Interviewer: The target is a Calx-beta domain-containing protein from Gammaproteobacteria, and the binder is a nanobody, with each chain numbered sequentially from its first residue. Everything here, structures and outcomes alike, is computed, not measured: a structure prediction model's score for the interface stands in for the effect of each sequence change.

Target sequence: MSIAADQTNVDEGDTAGFTVSIDQEADEAVVVNFTYSGVAADGSDFTGVASVTIPAGSTTADLDITTINDGIYEGAESFTVSIDSVSGADATVDAANDSAAVTINDAQSAPVQARFVRR

Starting nanobody sequence: QVQLQESGGGLVQAGGSLRLSCAASGSDISYYNMGWYRQAPGKEREFVAGIKDSGRTIYADSVKGRFTISRDNAKNTVYLQMNSLKPEDTAVYYCAVAEDPSSPRPFDSADRYDYWGQGTQVTVSS

A model of the two together, with the target as the first chain:
């Protein structure tokens, strides 16, 4: 079981895409659970996804991470998605490919004056 | 073994449009990852667009909003619709296929792809 980034750089506000894969089709659906690390913070710079499911008879699933394009984020920051656990089948995590990183690039130069826009 | 043939290249004025086709034979491409690359004279081959077996699409920053990759499973063909063409889009365009869905390589890495077409020339005049 492995994870790879679709692209290693995205602009803030874009989706950071990942591909989760297994070597062979499983007889049952495989649920893959993730943890997140890095300078970019879950909840502040992106919205973390707890799990994806590889359907029975498939070898891949897409993991899409929405990046946040407002608030206090300044400059380029990266985060790493790691495979935490697998359930639904006896799949072994490939330790050489159990994580993938993406850099979120800042498309803006400075924060706006009116930072309290939510009411 | 998959064989790929690109077509639809040609000469076009800046701001114009072209649609490239990549006809596949030898295997059903609906289950494969497919990509478009380009190589300008004196430059290295660079990623343009990709489509996953799931149908998810990926674009290089230089072409986002201008190019669209699509797949027609009935014709076993992948297309690249190129709009708002610029002189810097001038290159030989290559279609590529990745047969291994479990590759650990990034989708936009040329090393991921197993088979390549012969290329079709696109020339954008100013």

Interviewer: The first step is P104->M, in CDR3 of the binder. It trades a rigid, compact ring for a long, flexible, greasy side chain. What happens?

Designer: The substitution is predicted to be neutral, so the starting design remains the parent and keeps P104. The model doesn't settle on a way of docking either version, which means there are no trustworthy contacts to compare. Methionine can reach further than proline, but nothing here shows whether it has anything to reach for.

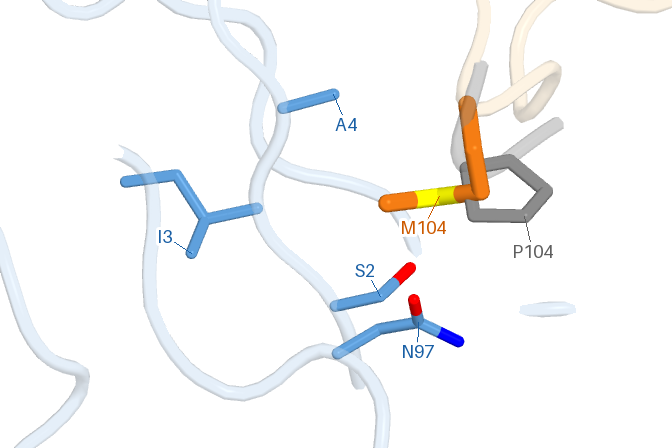
P104->M in close-up, with the old side chain in gray, the new one in orange and the target's S2, I3, A4 and N97 in blue. Throughout, dashed lines are the polar contacts of just the one model drawn; the discussion ignores those that don't recur across predictions.

Interviewer: Now I58->R, in CDR2. A mid-sized hydrophobic residue becomes a long, positively charged one. How does that fare?

Designer: It comes out behind in the prediction, and I58 stays. Again neither version is docked with any confidence, so the contacts can't explain the result. The target is rich in aspartate, which might make an extra arginine look attractive. My inference is only that added positive charge isn't automatically useful, and that it may not replace a hydrophobic side chain at this position.

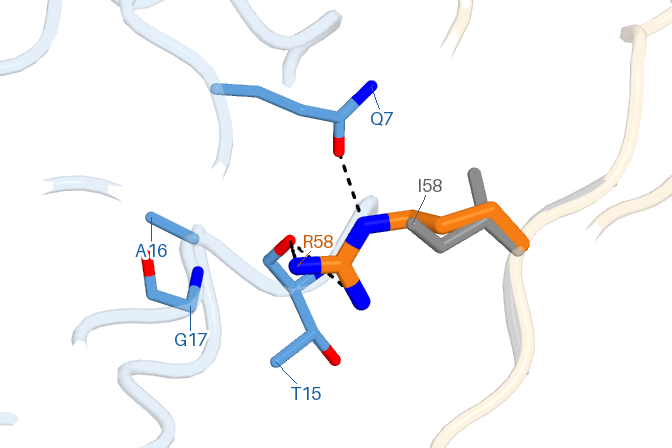
I58->R in close-up, with the old binder laid onto the new pose and the target's Q7, T15, A16 and G17 drawn.

Interviewer: The next step pairs two substitutions, R56->Y/R105->E. The first is in CDR2, the second in CDR3. What does the pair do?

Designer: The modelled interface deteriorates, and both arginines are kept. There is still no dependable docking before or after, so no contact can be blamed. The pair removes one positive charge and turns another negative, which plausibly suits an aspartate-rich target poorly. That is an inference about the two together; nothing separates their effects.

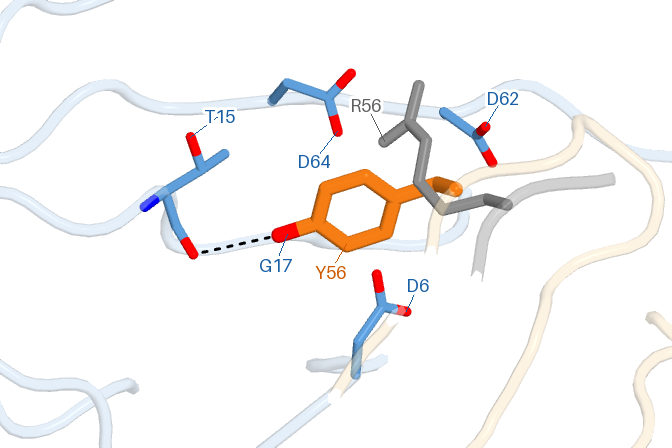
R56->Y from the paired step in close-up, with the target's D6, T15, G17, D62 and D64.

Interviewer: S102->R comes next, in CDR3. A small polar side chain gives way to a long, positively charged one.

Designer: The modelled interface improves, and R102 is carried forward into a new parent. Serine had no reliable contacts, because the starting design had no reliable docking. With arginine, the model commits to an arrangement: R102 lies against the target's S21, D23 and T59, and its side chain hydrogen-bonds to the backbone of D23. A likely reason is that arginine combines length with a positive charge, and it ends up beside an acidic residue.

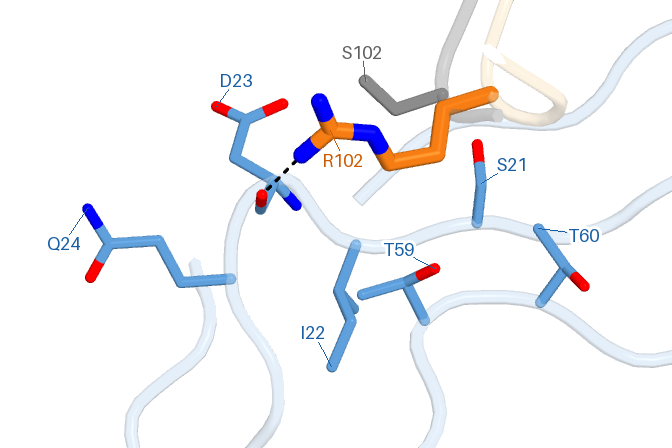
S102->R in close-up, with the target's S21, I22, D23, Q24, T59 and T60.

Interviewer: Then Y59->S/R102->K. Y59 is in CDR2, and the other half swaps the new arginine for lysine, which is also positively charged.

Designer: This pair is predicted to be deleterious, so the parent keeps Y59 and R102. In the parent, the backbone of Y59 hydrogen-bonds to the target's Q7, while R102 makes the contacts around D23. With both residues changed, the model loses its confident docking and neither set of contacts can be relied on. Lysine keeps the charge but not arginine's broader, flatter end group, which may matter. Still, the serine arrives at the same time, so the fault can't be assigned to either.

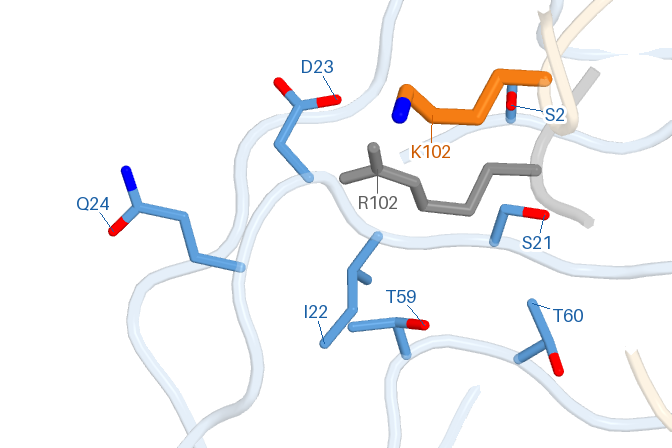
R102->K from the paired step in close-up, with the target's S2, S21, I22, D23, Q24, T59 and T60.

Interviewer: D53->H/R56->P is another pair, both in CDR2. One removes a negative charge, the other a positive charge. Which way does it go?

Designer: It comes out ahead in the prediction, and both H53 and P56 join the parent. D53 only grazed the target's T60, whereas H53 hydrogen-bonds to it. R56 had salt bridges to the target's D62 and D64; P56 gives those up but still rests against D62. Elsewhere, the side chain of the binder's K52 gains a hydrogen bond to the backbone of F18. There are losses too: R102 no longer packs against D23, though its hydrogen bond there remains, and P104 and P106 lose their contacts with N97 and T8. One possible reason for the net gain is that removing D53's negative charge eases the fit to an acidic surface. The two substitutions aren't tested apart, so neither earns the credit.

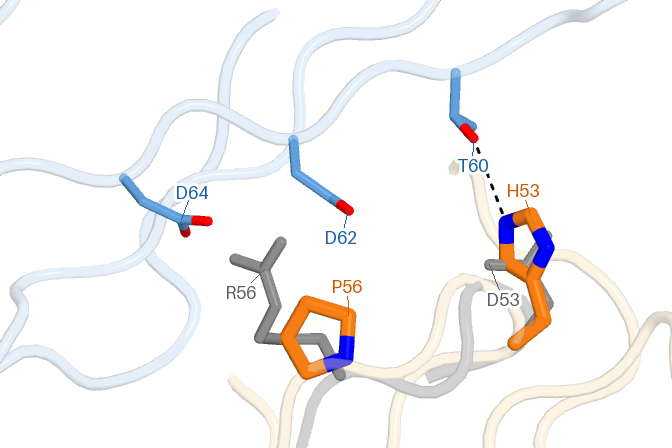
R56->P and D53->H in close-up, with the target's T60, D62 and D64.

Interviewer: Now F107->L/D108->I, neighbours in CDR3. An aromatic residue and an acidic one both become aliphatic.

Designer: The pair is predicted to be strongly deleterious, and F107 and D108 stay. In the parent, F107 packs against the target's D6 and shares a backbone-to-backbone hydrogen bond with it, while D108 makes only slight contact with D6. With both replaced, confident docking disappears. Leucine is hydrophobic but smaller than phenylalanine and not aromatic, so it may fill the space less well. This step can't say how much of the damage comes from position 108.

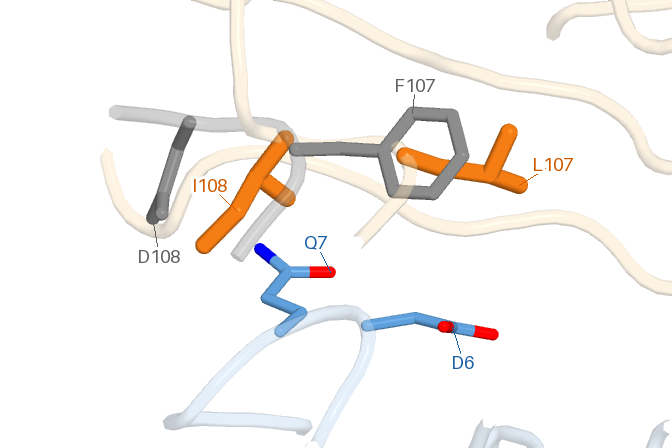
F107->L and D108->I in close-up, with the target's D6 and Q7.

Interviewer: Back to position 102, with R102->Y alone. Tyrosine is large and can hydrogen-bond, but it carries no positive charge.

Designer: The modelled interface deteriorates badly, so R102 is retained. In the current parent, the arginine packs against the target's S21 and T59, and its side chain hydrogen-bonds to the backbone of D23. With tyrosine, the model has no confident arrangement left. Because this is a single substitution, it shows that the prediction depends on this position. The missing positive charge is a reasonable explanation, though the earlier pair with lysine, which kept the charge, fell behind as well. Charge alone may not be enough.

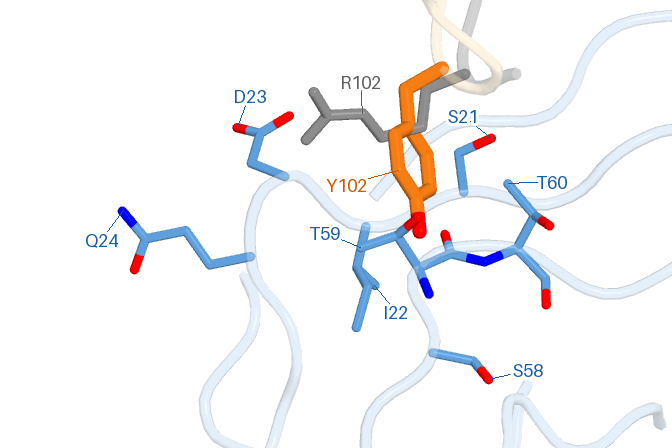
R102->Y in close-up, laid onto the parent's pose, with the target's S21, I22, D23, Q24, S58, T59 and T60.

Interviewer: K52->Y makes a similar exchange in CDR2, a positively charged residue for a neutral aromatic one.

Designer: This one falls far behind in the prediction, and K52 stays. The lysine is busy in the parent: it packs against the target's D6, forms salt bridges with D6 and D62, and hydrogen-bonds to T19 and to the backbone of F18. Tyrosine leaves the model without a dependable docking. The simplest inference is electrostatic, since a neutral side chain can't form salt bridges with two aspartates.

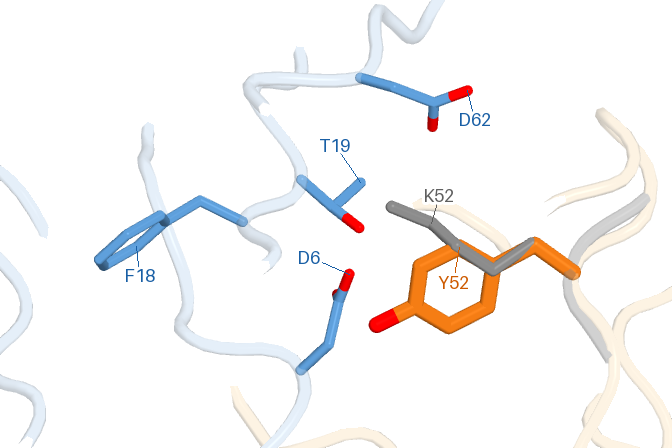
K52->Y in close-up, laid onto the parent's pose, with the target's D6, F18, T19 and D62.

Interviewer: P101->I is in CDR3, next to R102. One hydrophobic residue replaces another, but the ring is gone.

Designer: The substitution is predicted to be beneficial, and I101 becomes part of the parent. The contacts say little about why: proline packs against the target's T60, and so does isoleucine. Isoleucine is somewhat larger and more flexible, so it may cover the threonine better, but that is a guess beyond what the contacts establish.

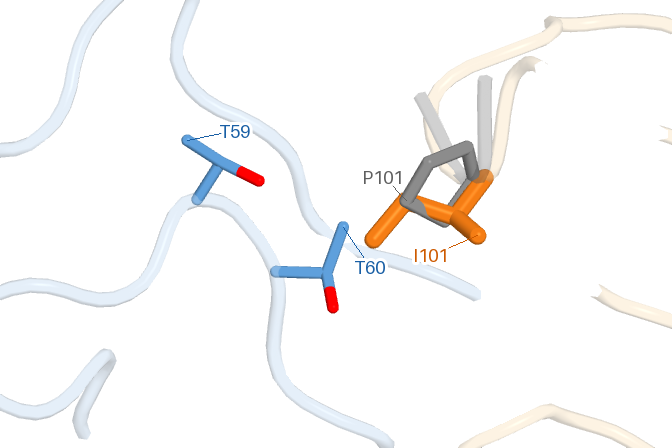
P101->I in close-up, with the target's T59 and T60.

Interviewer: I58->Y/Y59->Q changes two neighbours in CDR2. Position 58 gains an aromatic ring and a hydroxyl, while position 59 loses both.

Designer: Overall, the pair makes no real difference to the modelled interface, so I58 and Y59 stay. I58 packs against the target's D6 and Q7; Y58 does the same and adds a hydrogen bond to D6. Y59's backbone hydrogen bond to Q7 goes, and Q59 has only a glancing contact there. Further off, K52 also packs against D62, K64 forms a salt bridge with D11, and R102 loses its contact with T59. The gains and losses may simply offset each other, though the pair can't show what either substitution does alone.

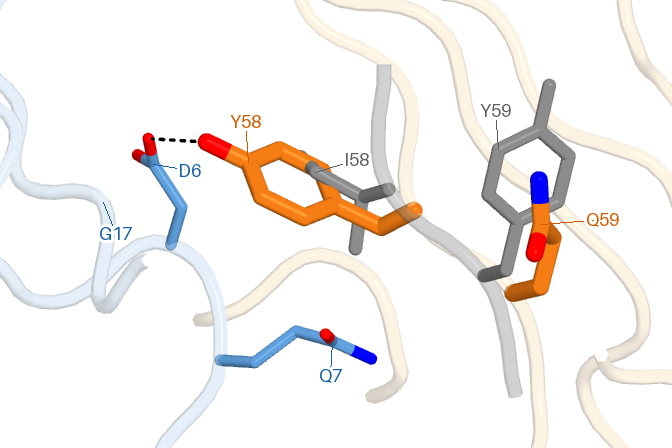
I58->Y and Y59->Q in close-up, with the target's D6, Q7 and G17.

Interviewer: F107->H is a single substitution at a position we've seen before. Histidine is still aromatic, but smaller and more polar.

Designer: It is predicted to be highly deleterious, and F107 remains. The phenylalanine's packing against the target's D6 and its backbone pairing with the same residue are both lost from view, because the model no longer docks the binder confidently. Since the backbone is common to every amino acid, the side chain evidently matters to the prediction. Leucine and histidine each lack something phenylalanine has, which is a large side chain that is both aromatic and hydrophobic. That is a plausible common thread, although leucine was tried only alongside a change at 108.

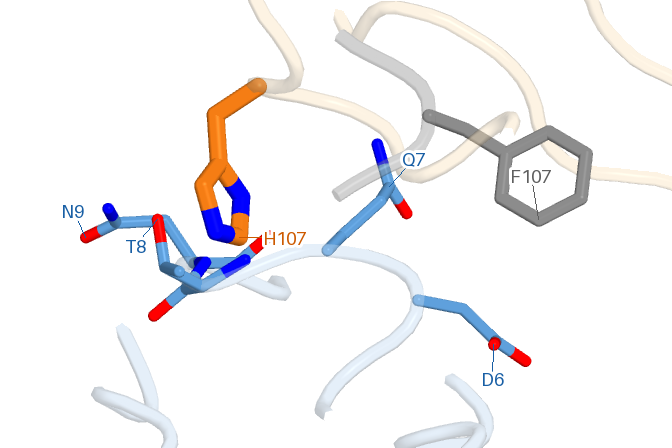
F107->H in close-up, laid onto the parent's pose, with the target's D6, Q7, T8 and N9.

Interviewer: And D108->Y, which isolates the neighbouring position. An acidic residue beside the target's D6 becomes a neutral aromatic one.

Designer: The modelled interface is much worse, so D108 stays. The contacts don't explain it. D108 only brushes against D6, and two negative charges close together would normally seem unhelpful. Yet with tyrosine the confident docking is gone. Tyrosine's bulk may be hard to accommodate here, but isoleucine also failed in the earlier pair, so I'd hold that loosely. A residue can matter to the prediction without making much contact itself.

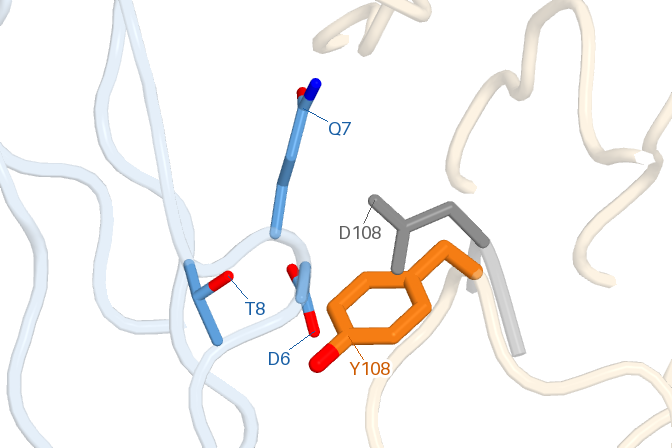
D108->Y in close-up, with the target's D6, Q7 and T8.

Interviewer: I101->S/F107->Q changes two hydrophobic CDR3 residues into polar ones. What does the model make of it?

Designer: It comes out far behind in the prediction, and the parent keeps I101 and F107. I101's packing against the target's T60 and F107's packing and backbone pairing with D6 can no longer be relied on, as the docking is lost. Less hydrophobic surface is a sensible reason. The histidine result suggests that position 107 could account for much of the damage, but this step doesn't reveal the serine's share.

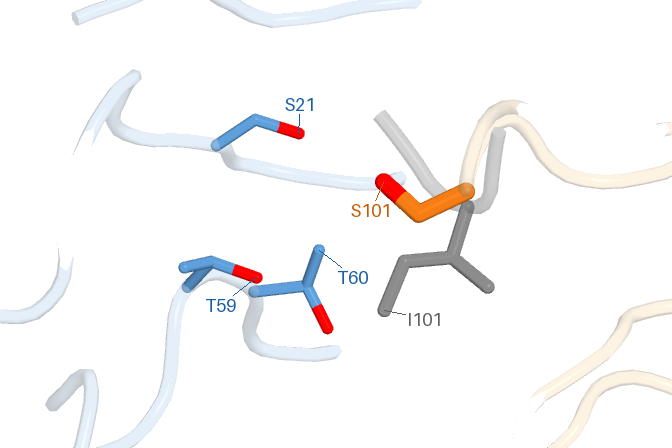
I101->S from the paired step in close-up, laid onto the parent's pose, with the target's S21, T59 and T60.

Interviewer: N33->D/P104->M brings back the methionine from the first step, now in a different parent and alongside a CDR1 change that adds a negative charge.

Designer: The pair is predicted to be beneficial, and D33 and M104 are both carried forward. Position 33 has no steady contact with the target before or after. P104 had only a light touch on the target's A4 and N97, while M104 packs against S2, I3, A4 and N97. H53 also comes to pack against T60. Methionine's longer, flexible hydrophobic side chain probably accounts for the wider contact. The same substitution was neutral in the starting design, which had no settled docking, so context may matter. The contacts point towards M104, but without a separate test N33->D can't be ruled out as a contributor.

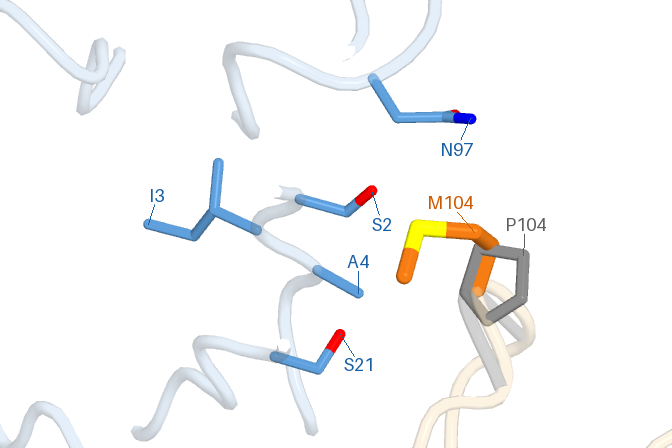
P104->M from the paired step in close-up, with the target's S2, I3, A4, S21 and N97.

Interviewer: So which design stands as the overall best?

Designer: The one that step produces. Relative to the starting nanobody it carries N33->D, D53->H, R56->P, P101->I, S102->R and P104->M. It is predicted to be far better than the start, and the model now docks it with confidence.

Final nanobody sequence: QVQLQESGGGLVQAGGSLRLSCAASGSDISYYDMGWYRQAPGKEREFVAGIKHSGPTIYADSVKGRFTISRDNAKNTVYLQMNSLKPEDTAVYYCAVAEDIRSMRPFDSADRYDYWGQGTQVTVSS

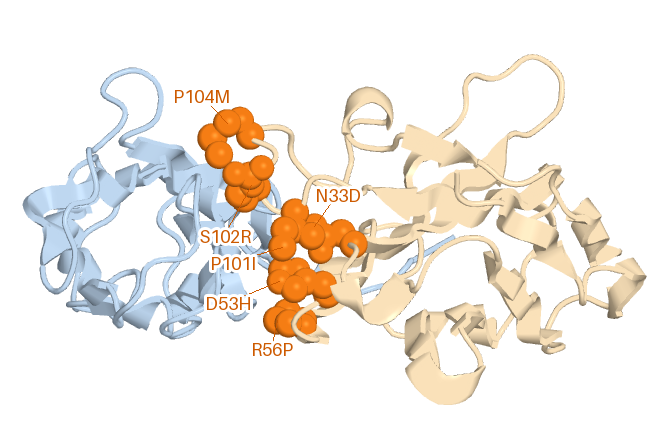
The whole final complex, with the target in pale blue, the binder in pale orange and the side chains that differ from the start as orange spheres.

Interviewer: What, then, does this target want from a binder?

Designer: The predictions favor positive charge in specific places. Position 52 wants a lysine that can reach the target's D6 and D62, and position 102 wants an arginine beside D23. Neutral tyrosine is heavily penalised at both, and lysine at 102 is doubtful, having been tried only with Y59->S. Charge isn't a general remedy, though, as I58->R shows.

Position 107 favors phenylalanine against D6; every replacement tried there falls far behind, although only histidine was tested alone. Position 108 is best left as aspartate, for reasons the contacts don't reveal. Around these, hydrophobic side chains look useful: isoleucine at 101 against T60 and, with some doubt, methionine at 104 against S2, I3, A4 and N97.

In CDR2, histidine at 53 and proline at 56 work as a pair, with their separate merits unknown. Position 58 suits isoleucine, and tyrosine may be tolerated. Position 59 contributes through its backbone, so its side chain requirement remains unclear. What to avoid, on these predictions, is neutralising K52 or R102, or making position 107 smaller or more polar.